The binder covered a mostly helical surface of the target, a C4-type zinc ribbon domain-containing protein from Lentisphaerota. Leucine and isoleucine side chains lay there among glutamates and arginines, with loops and a short strand alongside.

Target sequence: MRDTVKLLLRLQELELIREEARILRRHDQQDKMTQLDDTQRSLREQVEEQWLHRFDGLRRSGIAVVHEFGGICQNCRMSISLGMLNRMRKGESEWICPNCGRFLLLSDEG

The binder was a nanobody (VHH) of 118 residues, with the starting sequence: QVQLVEYGGGSVQAGGYLRLSCVASGSISDTDIMGWYRQAPGKERELVASIINDDNIKYADSVKGRFTISRDNAKNTVYLQMNSLKPEDTAVYYCAAFMITSTRKPYWGQGTQVTVSS

Predicted starting complex, target first:
């Protein structure tokens, strides 16, 4: 799950960079935009369709992937129980916030 | 909801250096883009550098190797270190934030003048 969430985080970052470029009129550098498109396509090919579908749905409302720090989801600010975090780190639960439904990139165990 | 304030502009001779800073007030997260743009008289505003985090930094070709962008999330501040300045770097430099939220609109600072004389 960690690798999938890292790919989704990267995809989210690239989508934001592309949106910034469109809004701020940077389109005169066509080969850089083509590189962004190629990278986005490559990343999407590496993610299972079910996760892409969820990601795309979440992105329509804004953020889809956030960090977890200190047991706190950085989107909704709700606590995630230690038991749930342990299950996620062991691969026994998906890396999804139980409160807000965003993908979580879990911090390293401290 | 977000205000951006630039510091550090001024006049220098070619070959000199300046460090710009931009302090954000309001809700800026580590998932948002912050950046520097510049506009010379009679020209369109152009990207100088943008950053999400250390792994997501972009530079205009004209400034690569001379300018460095960095971000201090604890201080809500983005910096632009400008080395080996040239007269063509003369412009008003604007801080910008582009938020991931549903509005997807940029926030701009007031701008700071950078003048590089021969």
């Amino acid at each position: 799950m960690r690798d999938t969430v890292k790919l989704l985080l990267r995809l989210q970052e690239l989508e934001l960079i592309r949106e910034e470029a469109r809004i701020l009129r940077r389109h005169d550098q066509q080969d850089k935009m083509t590189q962004l498109d190629d990278t986005q396509r490559s990343l999407r090919e590496q993610v299972e369709e079910q996760w892409l579908h969820r990601f795309d749905g979440l992105r329509r409302s804004g953020i889809a992937v956030v960090h977890e720090f200190g047991g706190i989801c950085q989107n909704c600010r709700m606590s995630i129980s230690l038991g749930m975090l342990n299950r996620m780190r062991k691969g026994e639960s998906e890396w999804i916030c139980p409160n807000c439904g965003r993908f979580l990139l879990l911090s390293d165990e401290g | 909801q977000v205000q951006l304030v630039e510091y550090g502009g001024g006049s220098v001779q070619a070959g000199g250096y300046l460090r710009l800073s931009c302090v954000a007030s309001g809700s800026i997260s580590d998932t948002d883009i912050m950046g520097w743009y510049r506009q010379a008289p009679g020209k369109e505003r152009e990207l100088v550098a943008s950053i999400i985090n250390d792994d997501n930094i972009k530079y205009a070709d004209s400034v690569k190797g001379r300018f460095t962008i960095s971000r201090d999330n604890a201080k809500n501040t983005v910096y632009l270190q400008m080395n080996s300045l040239k007269p063509e770097d003369t412009a008003v430099y604007y801080c910008a934030a582009f938020m991931i939220t549903s509005t997807r609109k940029p926030y701009w600072g007031q701008g700071t003048q950078v003048t590089v004389s021969s």

Residues were numbered sequentially along each chain, not by an antibody scheme. All structures and outcomes reported here were computed, not measured. Each variant was made from the best design so far, the incumbent, and compared with it. All changes were in the binder.

Changing I to Y at position 52, in CDR2, made predicted binding much weaker. I52 had rested against target E13 and I17, and the variant could not be placed reliably on the target. A compact aliphatic side chain probably fitted this stretch of helix better than a long aromatic one.

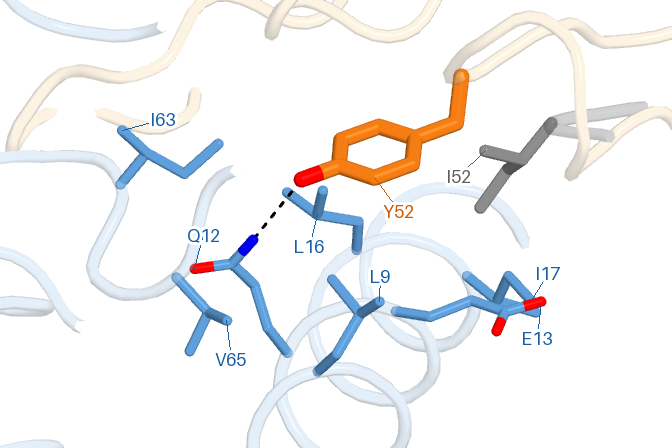
Close-up of I to Y at position 52 near target E13, L16 and I17, with the old side chain gray, the new one orange and target residues blue. In every panel, a dashed line is a polar contact in that particular model; only those that persist from model to model count as bonds in the text.

According to the prediction, N to Y at position 53 with I to E at position 100 made the binder far worse at holding the target. In CDR2, N53 had hydrogen-bonded to target E13, while I100 in CDR3 had lain against target Q12, L16 and I63. No dependable binding mode emerged. Losing the amide or bringing a charge to a largely nonpolar patch could each have been costly, and the two were not separated.

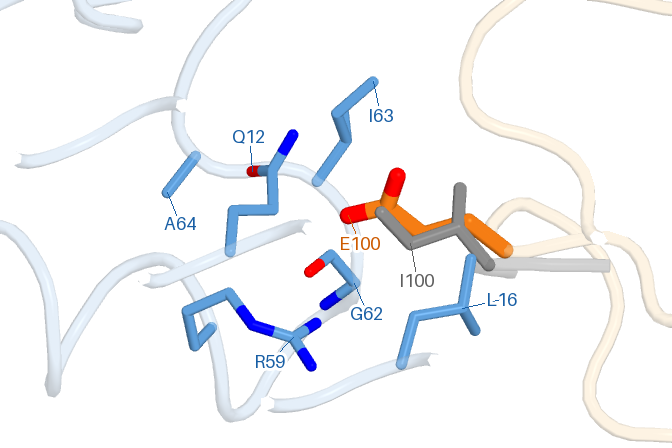
I to E at position 100, laid onto the earlier design's pose, near target Q12, L16, R59 and I63.

With F to N at position 98, in CDR3, modelled engagement was sharply reduced. The F98 ring had leaned on target E20, and the variant's position on the target was uncertain. The small polar amide presumably could not replace the ring's broad nonpolar surface.

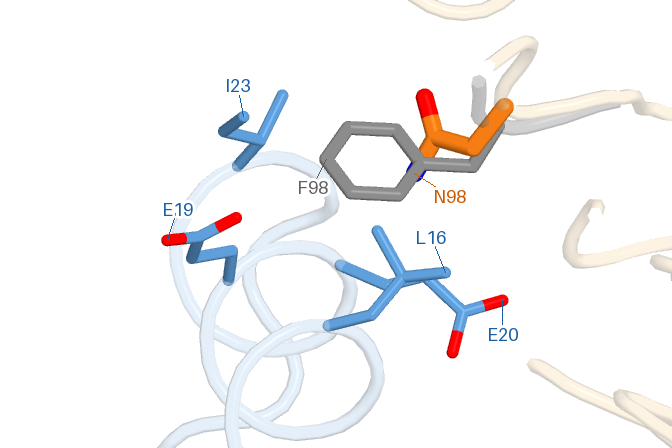
F to N at position 98, laid onto the earlier design's pose, near target L16, E19, E20 and I23.

Changing Y to E at position 59, in CDR2, weakened predicted binding. Y59 had made no consistent contact with the target, yet the variant had no well-defined placement. The contacts did not explain this, although the tyrosine may have supported the nanobody's own structure.

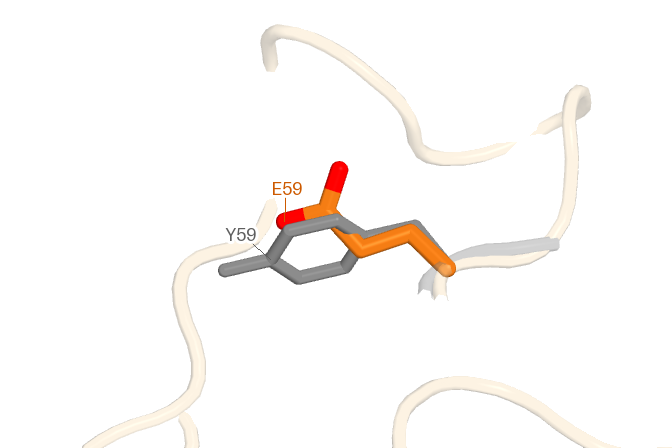
Y to E at position 59, laid onto the earlier design's pose, with no target residue close enough to be drawn.

Combining I to N at position 33 with P to W at position 106 left the binder much less able to hold the target in the prediction. I33 in CDR1 had covered target L16, I17 and E20, and P106 in CDR3 had met target I23. No reliable complex was obtained. One change made a nonpolar contact polar and the other replaced a small rigid ring with a bulky one, so either could have been responsible.

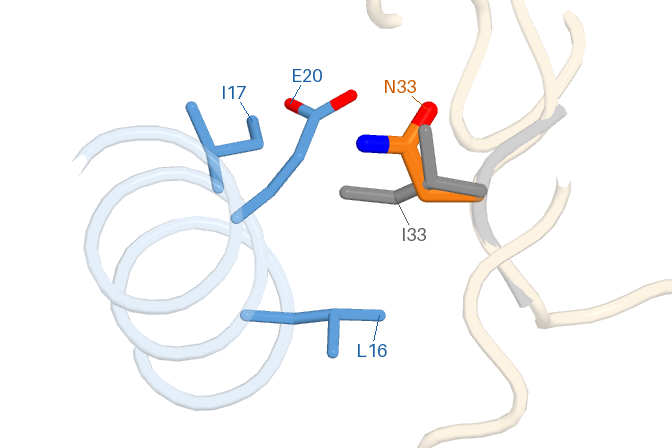
I to N at position 33, laid onto the earlier design's pose, near target L16, I17 and E20.

For K to N at position 58, in CDR2, computed engagement improved over the incumbent. K58 had placed its positive charge close to target R26. The neutral N58 instead hydrogen-bonded to target Q29 and K32, and binder N56 gained contact with target I17. Relief of charge repulsion, perhaps helped by the new bonds, was a plausible cause. This variant became the incumbent.

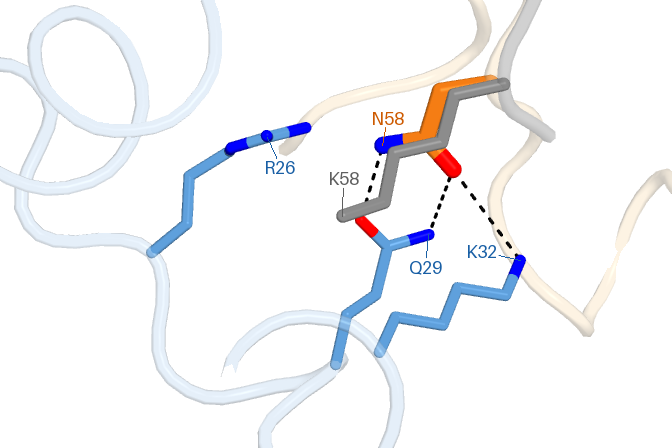
K to N at position 58, near target R26, Q29 and K32.

Changing I to L at position 33 together with S to T at position 50 made predicted binding stronger. L33 covered target L16, I17 and E20 as isoleucine had, and T50 in CDR2, like the serine, only grazed E20. The backbone of binder I100 gained a hydrogen bond to target R59, while the N56 contact with target I17 and the N58 bond to target K32 disappeared. A subtly better fit was possible, but neither change could be credited alone. Both were carried forward.

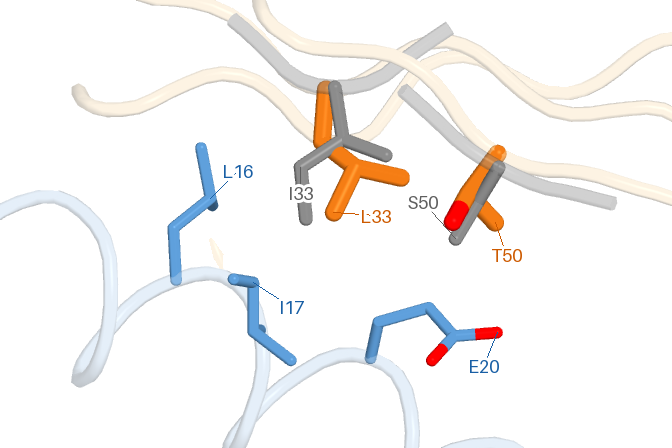
I to L at position 33 and S to T at position 50, near target L16, I17 and E20.

The prediction indicated that F to W at position 98 made the binder far worse at holding the target. In the incumbent, F98 lay across target E20, I23 and L24, whereas the tryptophan variant found no convincing placement. Together with the asparagine result, this suggested a site that needed a nonpolar ring but had little room for a larger one.

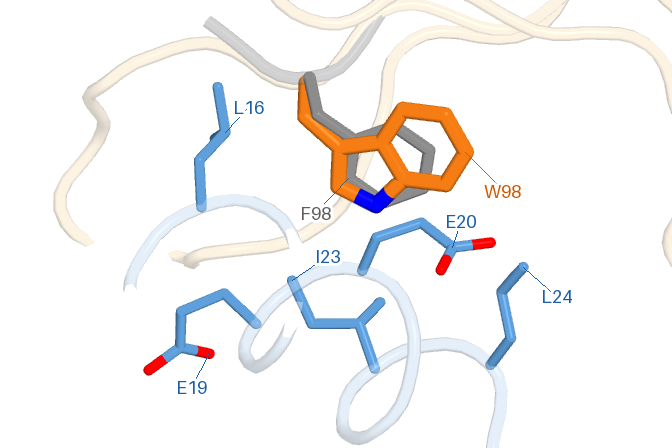
F to W at position 98, laid onto the earlier design's pose, near target E20, I23 and L24.

With N to H at position 56, in CDR2, modelled engagement fell steeply. N56 had hydrogen-bonded to both target R10 and E13. H56 still bonded to and rested against E13 but no longer bonded to R10, and the I100 backbone bond to target R59 was also lost. The imidazole ring apparently could not bridge the oppositely charged pair as the amide had.

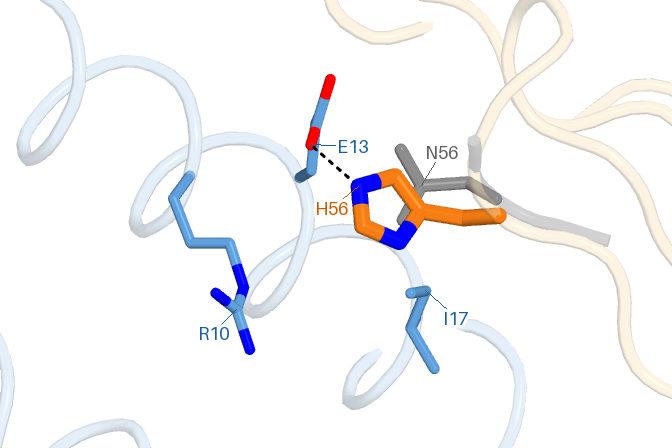
N to H at position 56, near target R10, E13 and I17.

Changing I to H at position 52 greatly weakened predicted binding. I52 now touched target L16 as well as E13 and I17, and the histidine variant could not be positioned with confidence. As with tyrosine, a flat ring bearing polar atoms seemed a poor substitute for the branched hydrocarbon.

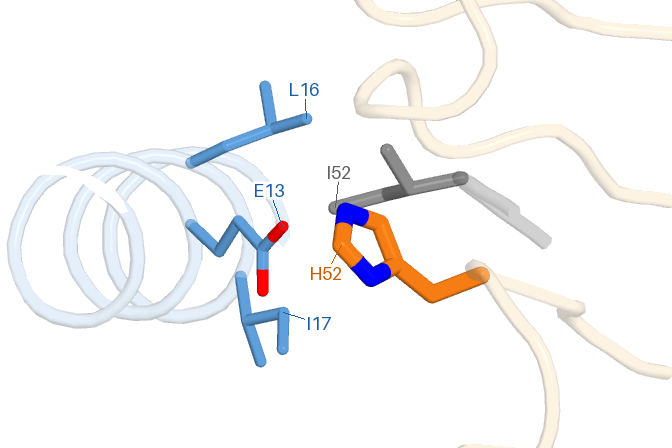
I to H at position 52, near target E13, L16 and I17.

According to the prediction, N to S at position 56 left the binder about as good at holding the target, and the incumbent was retained. S56 kept the hydrogen bonds to target R10 and E13, though it no longer lay closely against E13. The I100 backbone bond to target R59 was lost here too, so its loss was unlikely to explain the histidine result. Bridging R10 and E13 with a small polar group appeared to matter more.

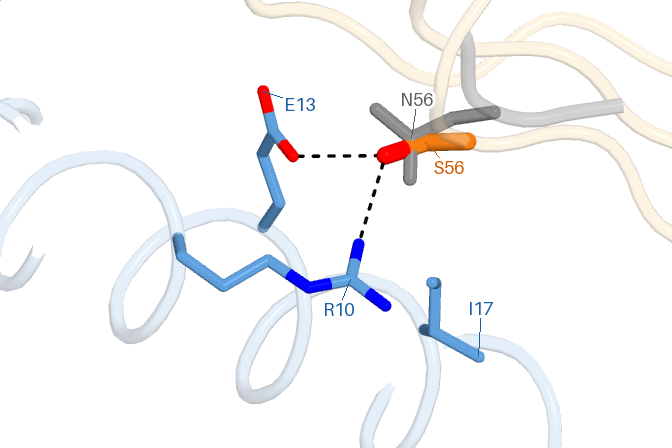
N to S at position 56, near target R10, E13 and I17.

For L to V at position 33 with R to Y at position 104, computed engagement was far below the incumbent's. L33 had covered target L16, I17 and E20, while R104 in CDR3 had only brushed target I23. The variant lacked a trustworthy binding mode. Valine may have been too short to fill the site, but an effect of the tyrosine could not be excluded.

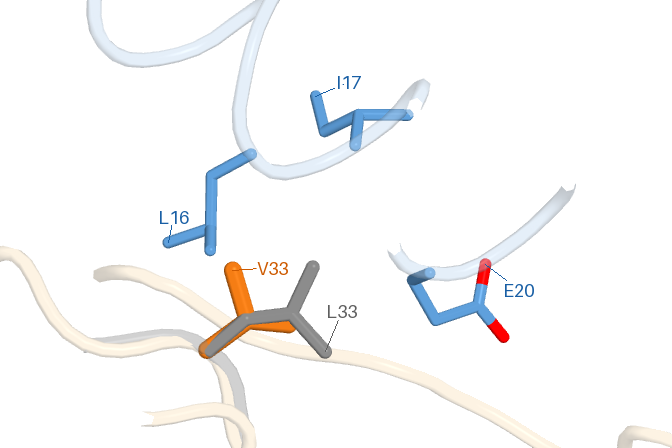
L to V at position 33, laid onto the earlier design's pose, near target L16, I17 and E20.

Changing T to V at position 31 and T to A at position 103 made predicted binding much weaker. T31 in CDR1 had touched target I63, whereas T103 in CDR3 had no persistent target contact. The variant's placement was unresolved. Both changes removed a hydroxyl group that might have shaped a loop, but the contacts offered no clear explanation.

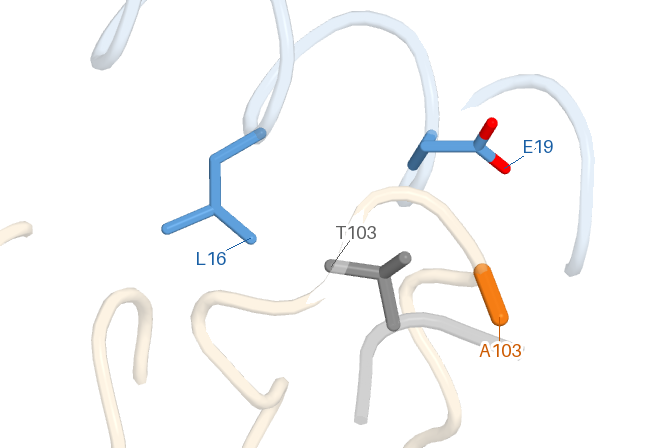
T to A at position 103, laid onto the earlier design's pose, near target L16 and E19.

In the prediction, D to S at position 30, in CDR1, left the binder's hold about the same. Neither side chain contacted the target consistently, which fitted the indifference to losing a negative charge in this pose. The incumbent kept D30.

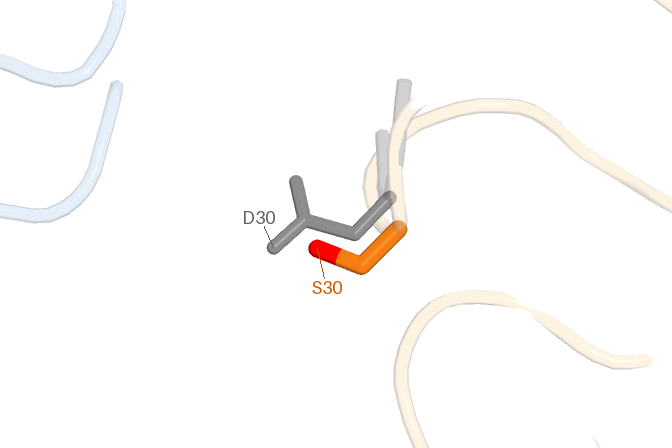
D to S at position 30, with no target residue close enough to be drawn.

With D to Q at position 32, in CDR1, modelled engagement improved. D32 had only skimmed target L16, whereas Q32 settled against target I63, and the pose shifted. Binder S29 gained contact with I63 and a hydrogen bond to target N75, and binder D30 bonded to the backbone of target H67. In exchange, T31 left I63, and I100 lost its contact with target Q12 and its backbone bond to target R59. A longer, neutral side chain probably suited these nonpolar surroundings better and let CDR1 engage more widely. The change was carried forward.

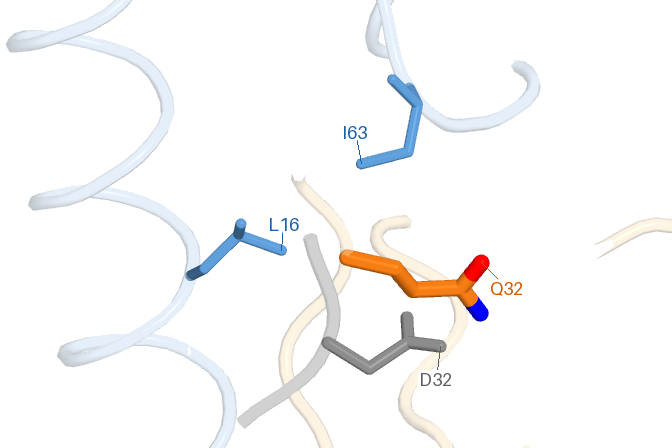
D to Q at position 32, near target L16 and I63.

Changing L to K at position 33 made predicted binding much weaker. The leucine had remained against target L16, I17 and E20, and the lysine variant had no reliable placement. Although E20 offered an opposite charge, burying an ammonium group beside L16 and I17 was probably too costly. This single change supported the nonpolar preference suggested by the earlier paired ones.

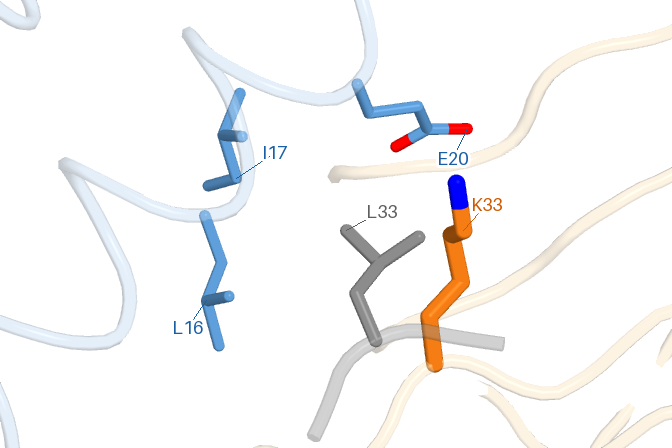
L to K at position 33, near target L16, I17 and E20.

According to the prediction, M to G at position 99, in CDR3, made the binder better at holding the target. M99 had no lasting target contact, but the G99 backbone hydrogen-bonded to the backbone of target I63. Binder I52 lost its contact with target L16. Removing the side chain may have given the loop the room or flexibility to approach I63. This variant became the incumbent.

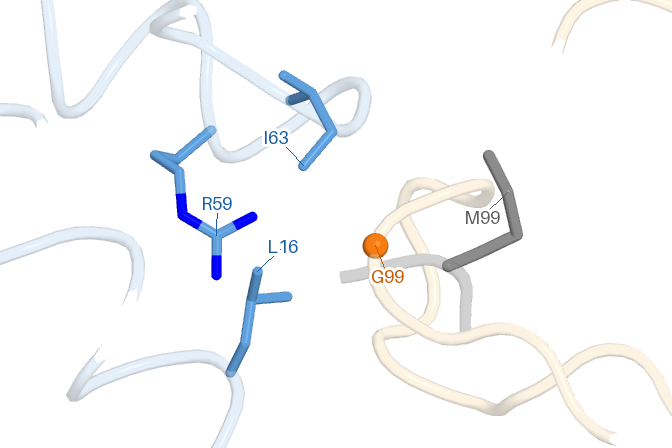
M to G at position 99, near target L16, R59 and I63.

The G99 variant was the best design overall, with a confidently modelled interface and far stronger predicted binding than the start. It carried Q32, L33, T50, N58 and G99.

Final sequence: QVQLVEYGGGSVQAGGYLRLSCVASGSISDTQLMGWYRQAPGKERELVATIINDDNINYADSVKGRFTISRDNAKNTVYLQMNSLKPEDTAVYYCAAFGITSTRKPYWGQGTQVTVSS

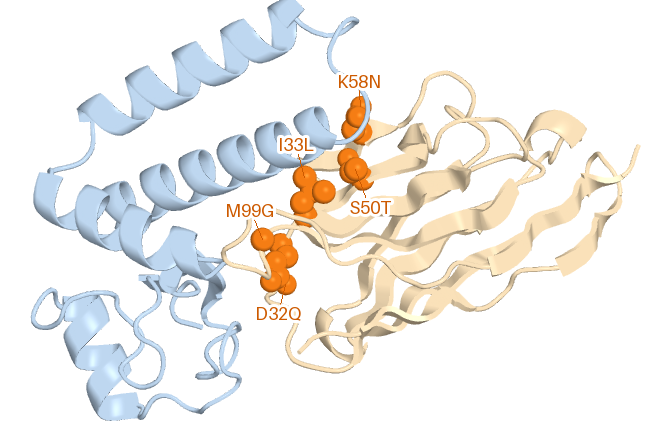
The whole final complex, with the target pale blue, the binder pale orange and side chains that differ from the start as orange spheres.

On the target helix, the predictions favored nonpolar side chains of closely matched size. These were leucine at binder position 33 against target L16, I17 and E20, isoleucine at 52 against E13 and I17, and phenylalanine at 98 against E20 and I23. At the charged end of that patch, they favored asparagine or serine at 56 to bridge target R10 and E13. Binder N53 and Y37 also hydrogen-bonded to target E13 and E20, respectively, and binder R104 formed a salt bridge with target E19, but none was tested alone.

Around target I63, the predictions favored neutral glutamine at binder position 32 and glycine at 99 for backbone pairing. In the final model, binder residues 28 to 31 extended the interface through hydrogen bonds to target Q12, V65, H67, N75 and R77. Near target R26, a neutral amide at 58 was preferred to a positive charge. The substitutions to avoid were lysine at 33, tyrosine or histidine at 52, histidine at 56, asparagine or tryptophan at 98, and glutamate at 59, even though that position made no consistent contact with the target.